User: A glutamate on one of my target's strands lies within reach of both chains of an antibody Fv. The target is a DUF2171 domain-containing protein from Pseudomonadota.

Target sequence: MTEKIQAGFMAFLVDGKDGIGAIREVTPTSLVLYVENAGEFVVPLSAVKDVHSQKVLLKPELLDKRILAAIGHVHDSEDPKLVG

Starting Fv: VH: QVQLQQSDAELVKPGASVKISCKASGYTDPYYIIHWVKQKPEQGLEWIGYIIVHNGYAKYNEKFKGKATLTADKSSSTAYMQLNSLTSEDSAVYFCKMAPHEYWGQGTTLTVSS VL: DIVMTQSQKFMSTSLGNRVSVTCKASQNVENFLAWFQQKPGQSPKTLIYSASNRASGVPDRFTGSGSGTDFTLTINNVQSEDLAEYFCQQSFSSTETFGGGTKLEIK

How do they meet?

Model: That glutamate is target E40, in a site made mostly of strands and loops, with R66 on a helix. Numbering is sequential along each chain, and I label antibody residues heavy or light. The structures and binding effects I describe are all computed, and however reasonable they look, none is measured.

User: What happens with heavy I33V and heavy H101W together?

Model: The variant is predicted to bind far more weakly than the start. Heavy I33 in CDR-H1 rests against target V32, E40 and V42, while heavy H101 in CDR-H3 touches and hydrogen-bonds to target R66. The variant has no reliable placement, and either the smaller valine or the bulkier tryptophan could be responsible.

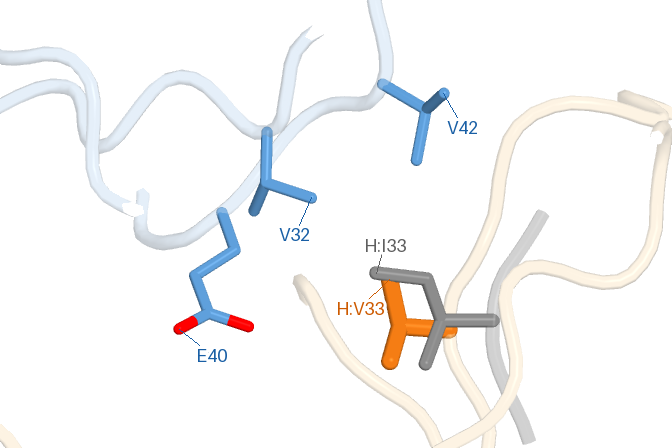
Heavy I33V beside target V32, E40 and V42, with the old side chain gray, the new one orange and target residues blue. In every panel, a dashed line is a polar contact in that particular model; the text follows the consensus of the predictions, so the two can differ.

User: And heavy H35F with heavy Y57N?

Model: This pair comes out far behind in the prediction. Heavy H35 hydrogen-bonds to target E40, which phenylalanine cannot do. Heavy Y57 in CDR-H2 hydrogen-bonds to target E25 and lies against E25 and T27, a reach asparagine may lack. The resulting pose is uncertain, and the two effects cannot be separated.

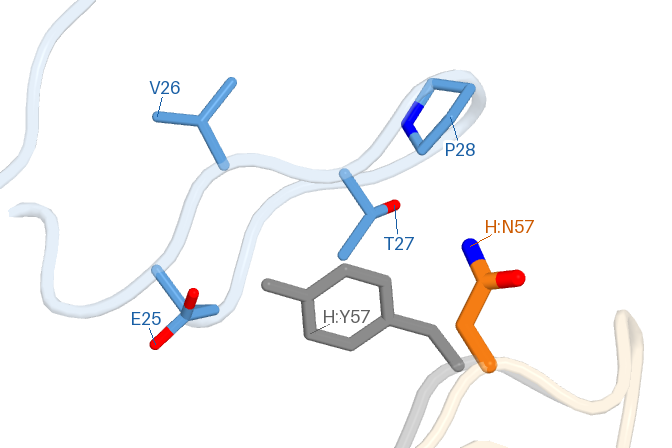
Heavy Y57N, overlaid on the earlier pose, near target E25 and T27.

User: How about heavy Y27Q with light F32D?

Model: Expect a much weaker binder, with no dependable pose. Heavy Y27 only grazes target R66, whereas light F32 in CDR-L1 sits against target Y34. Replacing that aromatic contact with a charge could be costly, though the heavy substitution may contribute.

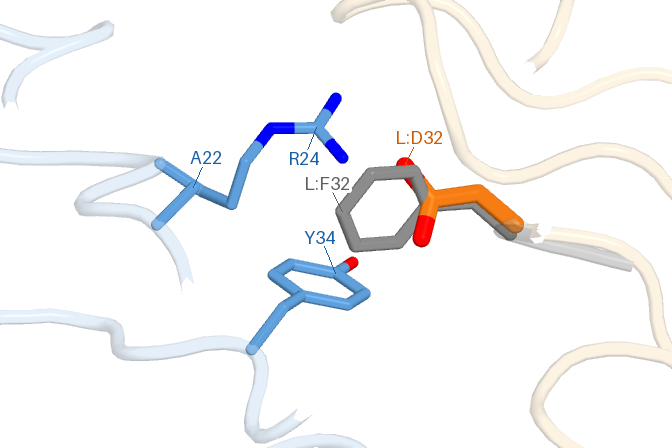
Light F32D, overlaid on the earlier pose, near target R24 and Y34.

User: What does heavy Y57L do alone?

Model: It is predicted to bind much more weakly, and its position on the target is unclear. Leucine keeps some hydrophobic bulk but lacks the ring and hydroxyl, suggesting that bulk alone is insufficient beside target E25 and T27.

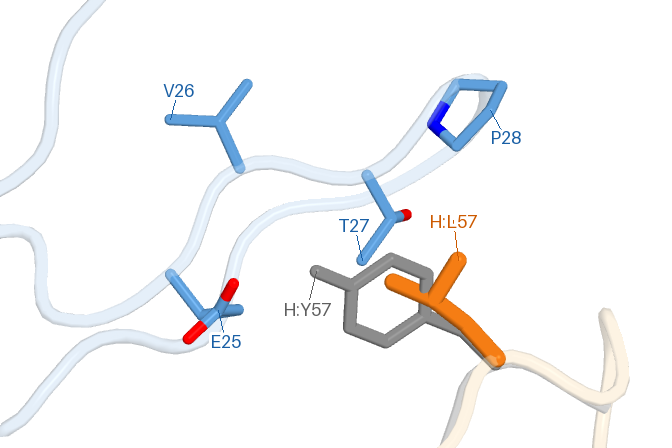
Heavy Y57L, overlaid on the earlier pose, near target E25 and T27.

User: And heavy H101F?

Model: This variant is predicted to bind more tightly and replaces the start as the running best. Histidine's hydrogen bond to target R66 goes, but phenylalanine lies against both R66 and target F41. That added nonpolar contact may outweigh the loss, even though light S50 also gives up a hydrogen bond to the target E36 backbone.

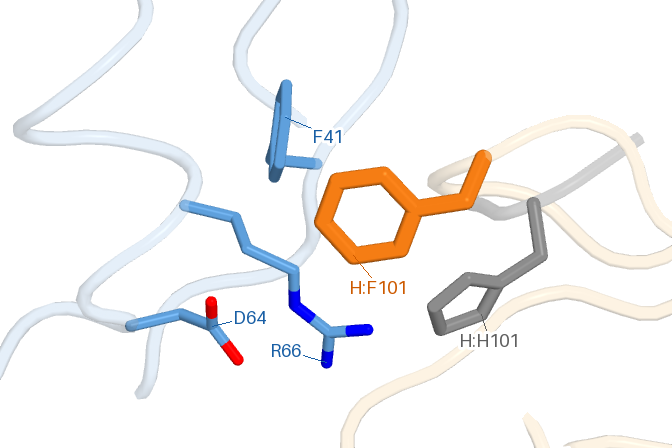
Heavy H101F beside target F41, D64 and R66.

User: With that carried forward, what about heavy K59L?

Model: In the prediction it falls far behind the running best. Heavy K59 in CDR-H2 forms a salt bridge with target E25. Leucine cannot pair with that charge, which may explain why no convincing complex emerges.

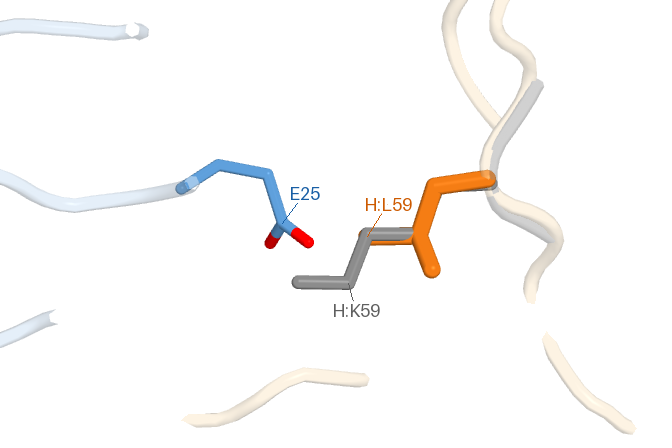
Heavy K59L, overlaid on the earlier pose, near target E25.

User: What about heavy Y57R?

Model: It is expected to be a far weaker binder, without a trustworthy pose. Arginine could in principle pair with target E25, but like leucine and asparagine, it lacks the aromatic ring. I infer that the site favors tyrosine's combination of a flat face and a hydrogen-bonding tip.

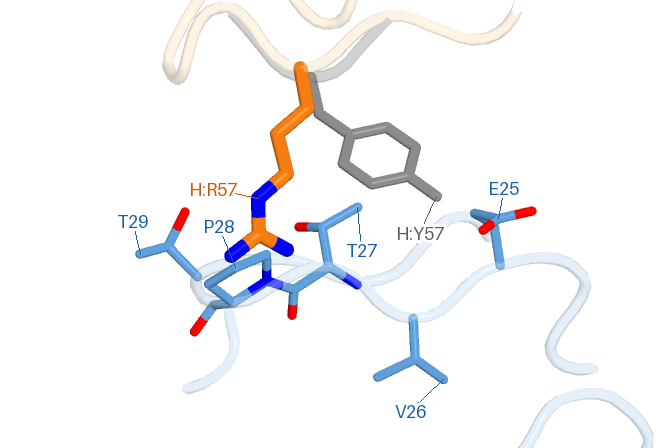
Heavy Y57R, overlaid on the earlier pose, near target E25 and T27.

User: And heavy F101Q?

Model: Predicted binding is much weaker, and the pose becomes unreliable. Glutamine removes the ring lying against target F41 and R66. A flexible polar side chain may take up that space without making useful contacts.

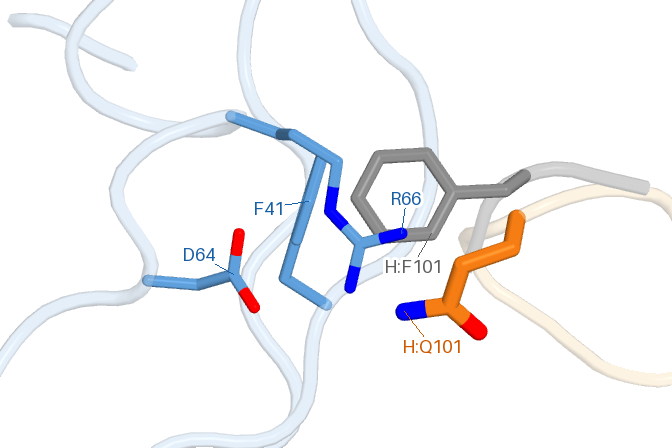
Heavy F101Q, overlaid on the earlier pose, near target F41 and R66.

User: How does heavy N55L fare?

Model: It comes out well behind in the prediction, with no settled placement. In the running best, heavy N55 in CDR-H2 hydrogen-bonds to target T27 and T29. Leucine is similar in size but has no polar group, so the lost bonds are the likely cause.

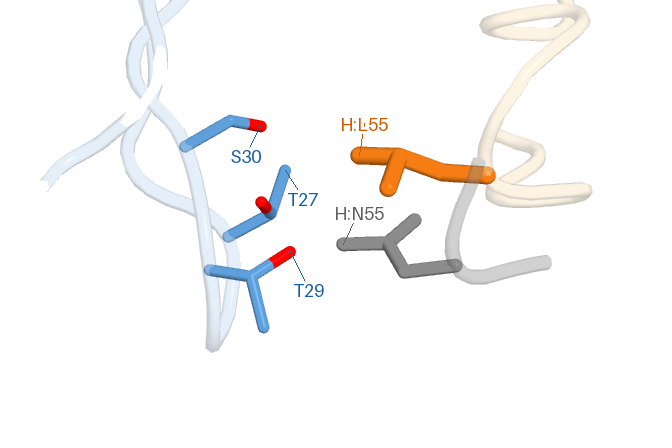
Heavy N55L beside target T27, T29 and S30.

User: What about heavy Y32W with heavy A99R?

Model: Together they are expected to make a much weaker binder. Heavy Y32 just brushes target V42, and heavy A99 sits against target E40. Both replacements are larger, so crowding might override any attraction between arginine and E40. The pose is too uncertain to implicate either one.

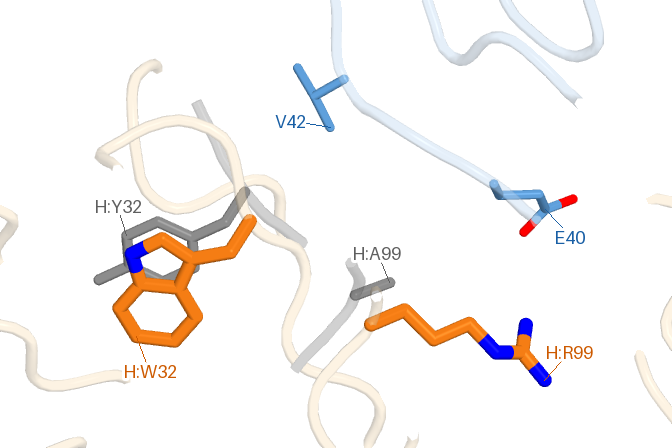
Heavy A99R and Y32W beside target E40 and V42.

User: And light E96R?

Model: It comes out ahead in the prediction and becomes the running best. Light E96 in CDR-L3 places a negative charge close to target E40, and arginine turns that repulsion into a salt bridge. The new charge also lies near target R24, but the favorable pairing appears to dominate.

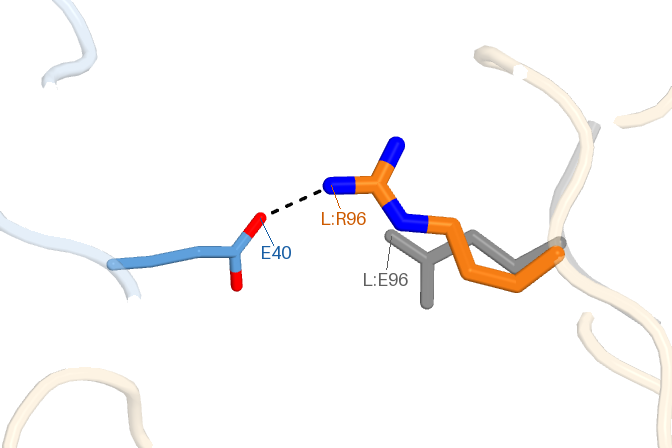
Light E96R beside target E40.

User: From there, what does light R96F do?

Model: It is predicted to bind far more weakly. The salt bridge disappears, and phenylalanine makes only glancing contact with target R24 and E40. The pose shifts, and heavy Y31 loses a contact with target S30. This suggests that arginine's charge, rather than its bulk, suits the position.

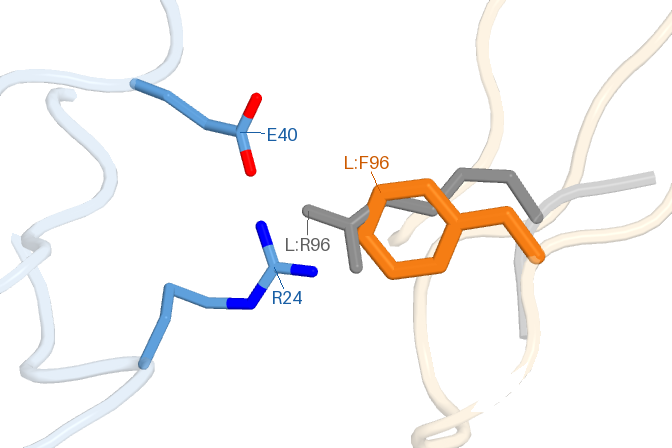
Light R96F beside target R24 and E40.

User: And light S93D?

Model: The prediction is essentially unchanged, so the running best stays. Serine and aspartate both only skim target R24 from this CDR-L3 position, and the added charge forms no salt bridge.

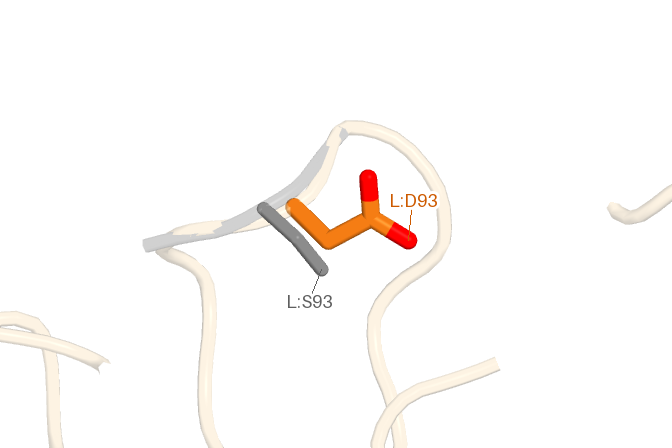
Light S93D, with no target residue close enough to be drawn.

User: What about heavy A58T with heavy F101G?

Model: The pair is expected to be a stronger binder, and both substitutions enter the running best. Heavy position 58 has no persistent target contact before or after. Glycine gives up phenylalanine's contact with target F41 and hardly reaches R66. However, heavy Y27 now hydrogen-bonds to R66, heavy P100 rests against it, and light S50 gains a backbone hydrogen bond to target Y34, while heavy Y31 loses its contact with target S30.

Glycine may let neighbors settle around R66 in a way glutamine does not, but neither substitution can be credited alone.

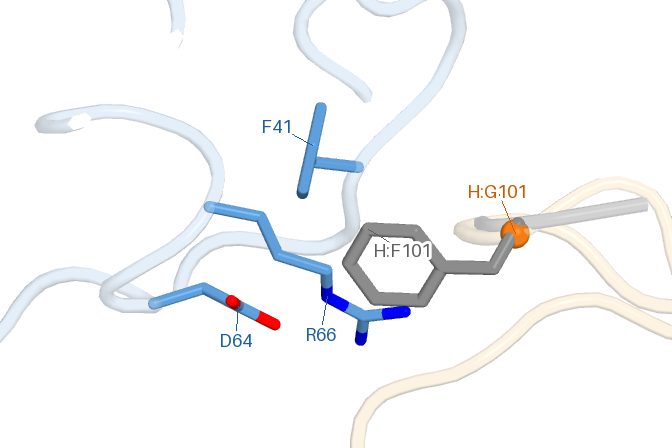
Heavy F101G beside target F41, D64 and R66.

User: How about heavy H54D?

Model: It comes out about level in the prediction and is not kept. Heavy H54 in CDR-H2 touches target T29 and S30 and hydrogen-bonds to S30, whereas aspartate only grazes T29. The contacts do not explain why that loss costs so little.

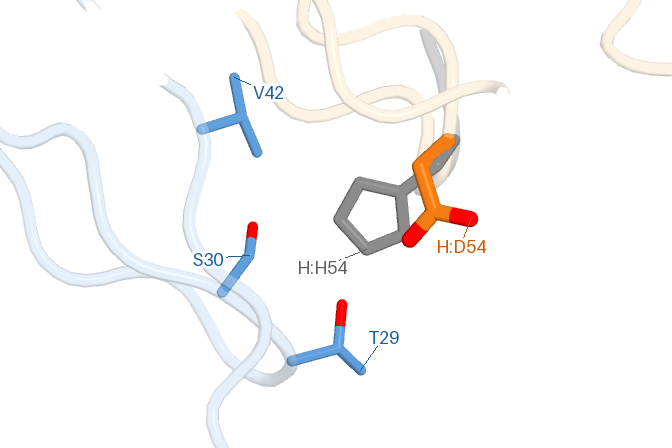
Heavy H54D beside target T29, S30 and V42.

User: And heavy Y31S with heavy I33Y?

Model: Much weaker binding is predicted, with no credible pose. Heavy Y31 covers target V42 and P44, and heavy I33 fits against target V32, E40 and V42. Serine may leave that largely hydrophobic patch exposed, tyrosine may crowd it, or both.

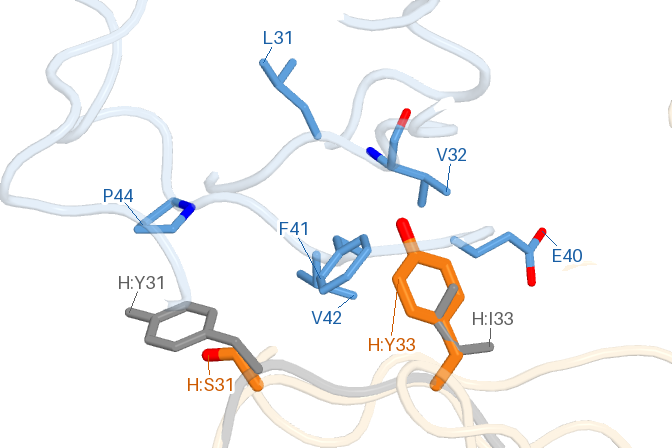
Heavy I33Y and Y31S, overlaid on the earlier pose, near target V32, E40, V42 and P44.

User: What does heavy Y50F do?

Model: It is expected to bind about as well, leaving the running best in place. Heavy Y50 in CDR-H2 hydrogen-bonds to target E25, while phenylalanine simply rests against it, and heavy Y57 loses its packing there. The hydroxyl seems dispensable, perhaps because E25 has other polar partners.

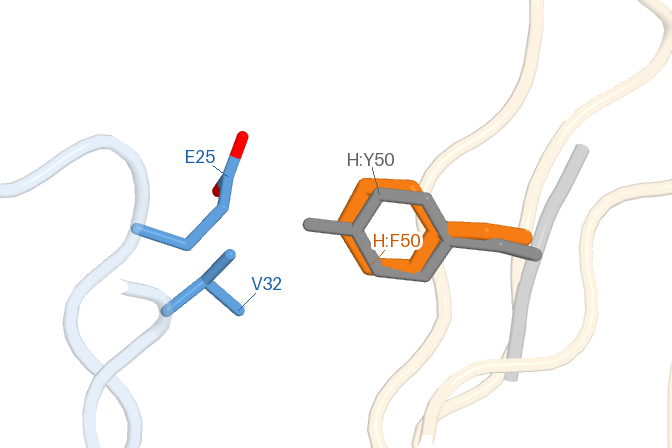
Heavy Y50F beside target E25 and V32.

User: Which design is best overall?

Model: The one carrying heavy A58T, heavy H101G and light E96R. It is predicted to bind far more tightly than the start, with a confidently modelled interface.

Final Fv: VH: QVQLQQSDAELVKPGASVKISCKASGYTDPYYIIHWVKQKPEQGLEWIGYIIVHNGYTKYNEKFKGKATLTADKSSSTAYMQLNSLTSEDSAVYFCKMAPGEYWGQGTTLTVSS VL: DIVMTQSQKFMSTSLGNRVSVTCKASQNVENFLAWFQQKPGQSPKTLIYSASNRASGVPDRFTGSGSGTDFTLTINNVQSEDLAEYFCQQSFSSTRTFGGGTKLEIK

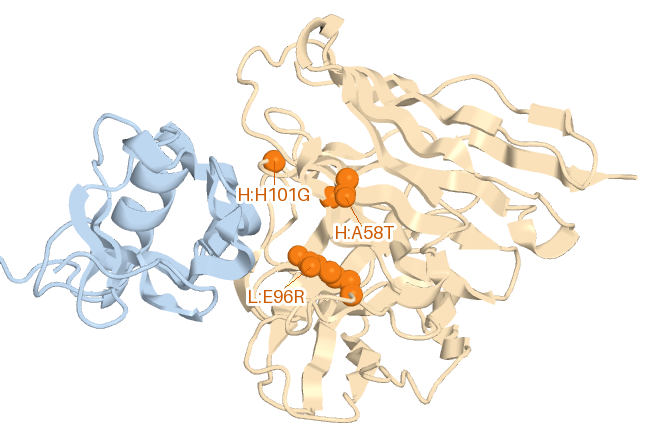
The final complex, with the target pale blue, the binder pale orange and side chains that differ from the start as orange spheres.

User: So what does this target want from a binder?

Model: The predictions favor positive partners for its glutamates: light R96 for target E40, and heavy K59 for target E25. They also favor tyrosine at heavy 57, against target E25 and T27, and a small polar amide at heavy 55 for target T27, T29 and S30. Nonpolar replacements fare poorly at all four positions, as does arginine at heavy 57, and an acid beside E40 is best avoided.

Heavy Y31 and I33 cover the patch around target V42, heavy H35 hydrogen-bonds to E40, and light F32 meets target Y34. These look worth keeping, though the evidence comes only from paired substitutions, as does the caution against enlarging heavy A99.

Near target R66, the predictions favor phenylalanine at heavy 101 or, further still, glycine together with heavy T58, and they disfavor glutamine. Heavy 50, heavy 54 and light 93 tolerate the substitutions tried, with no predicted gain.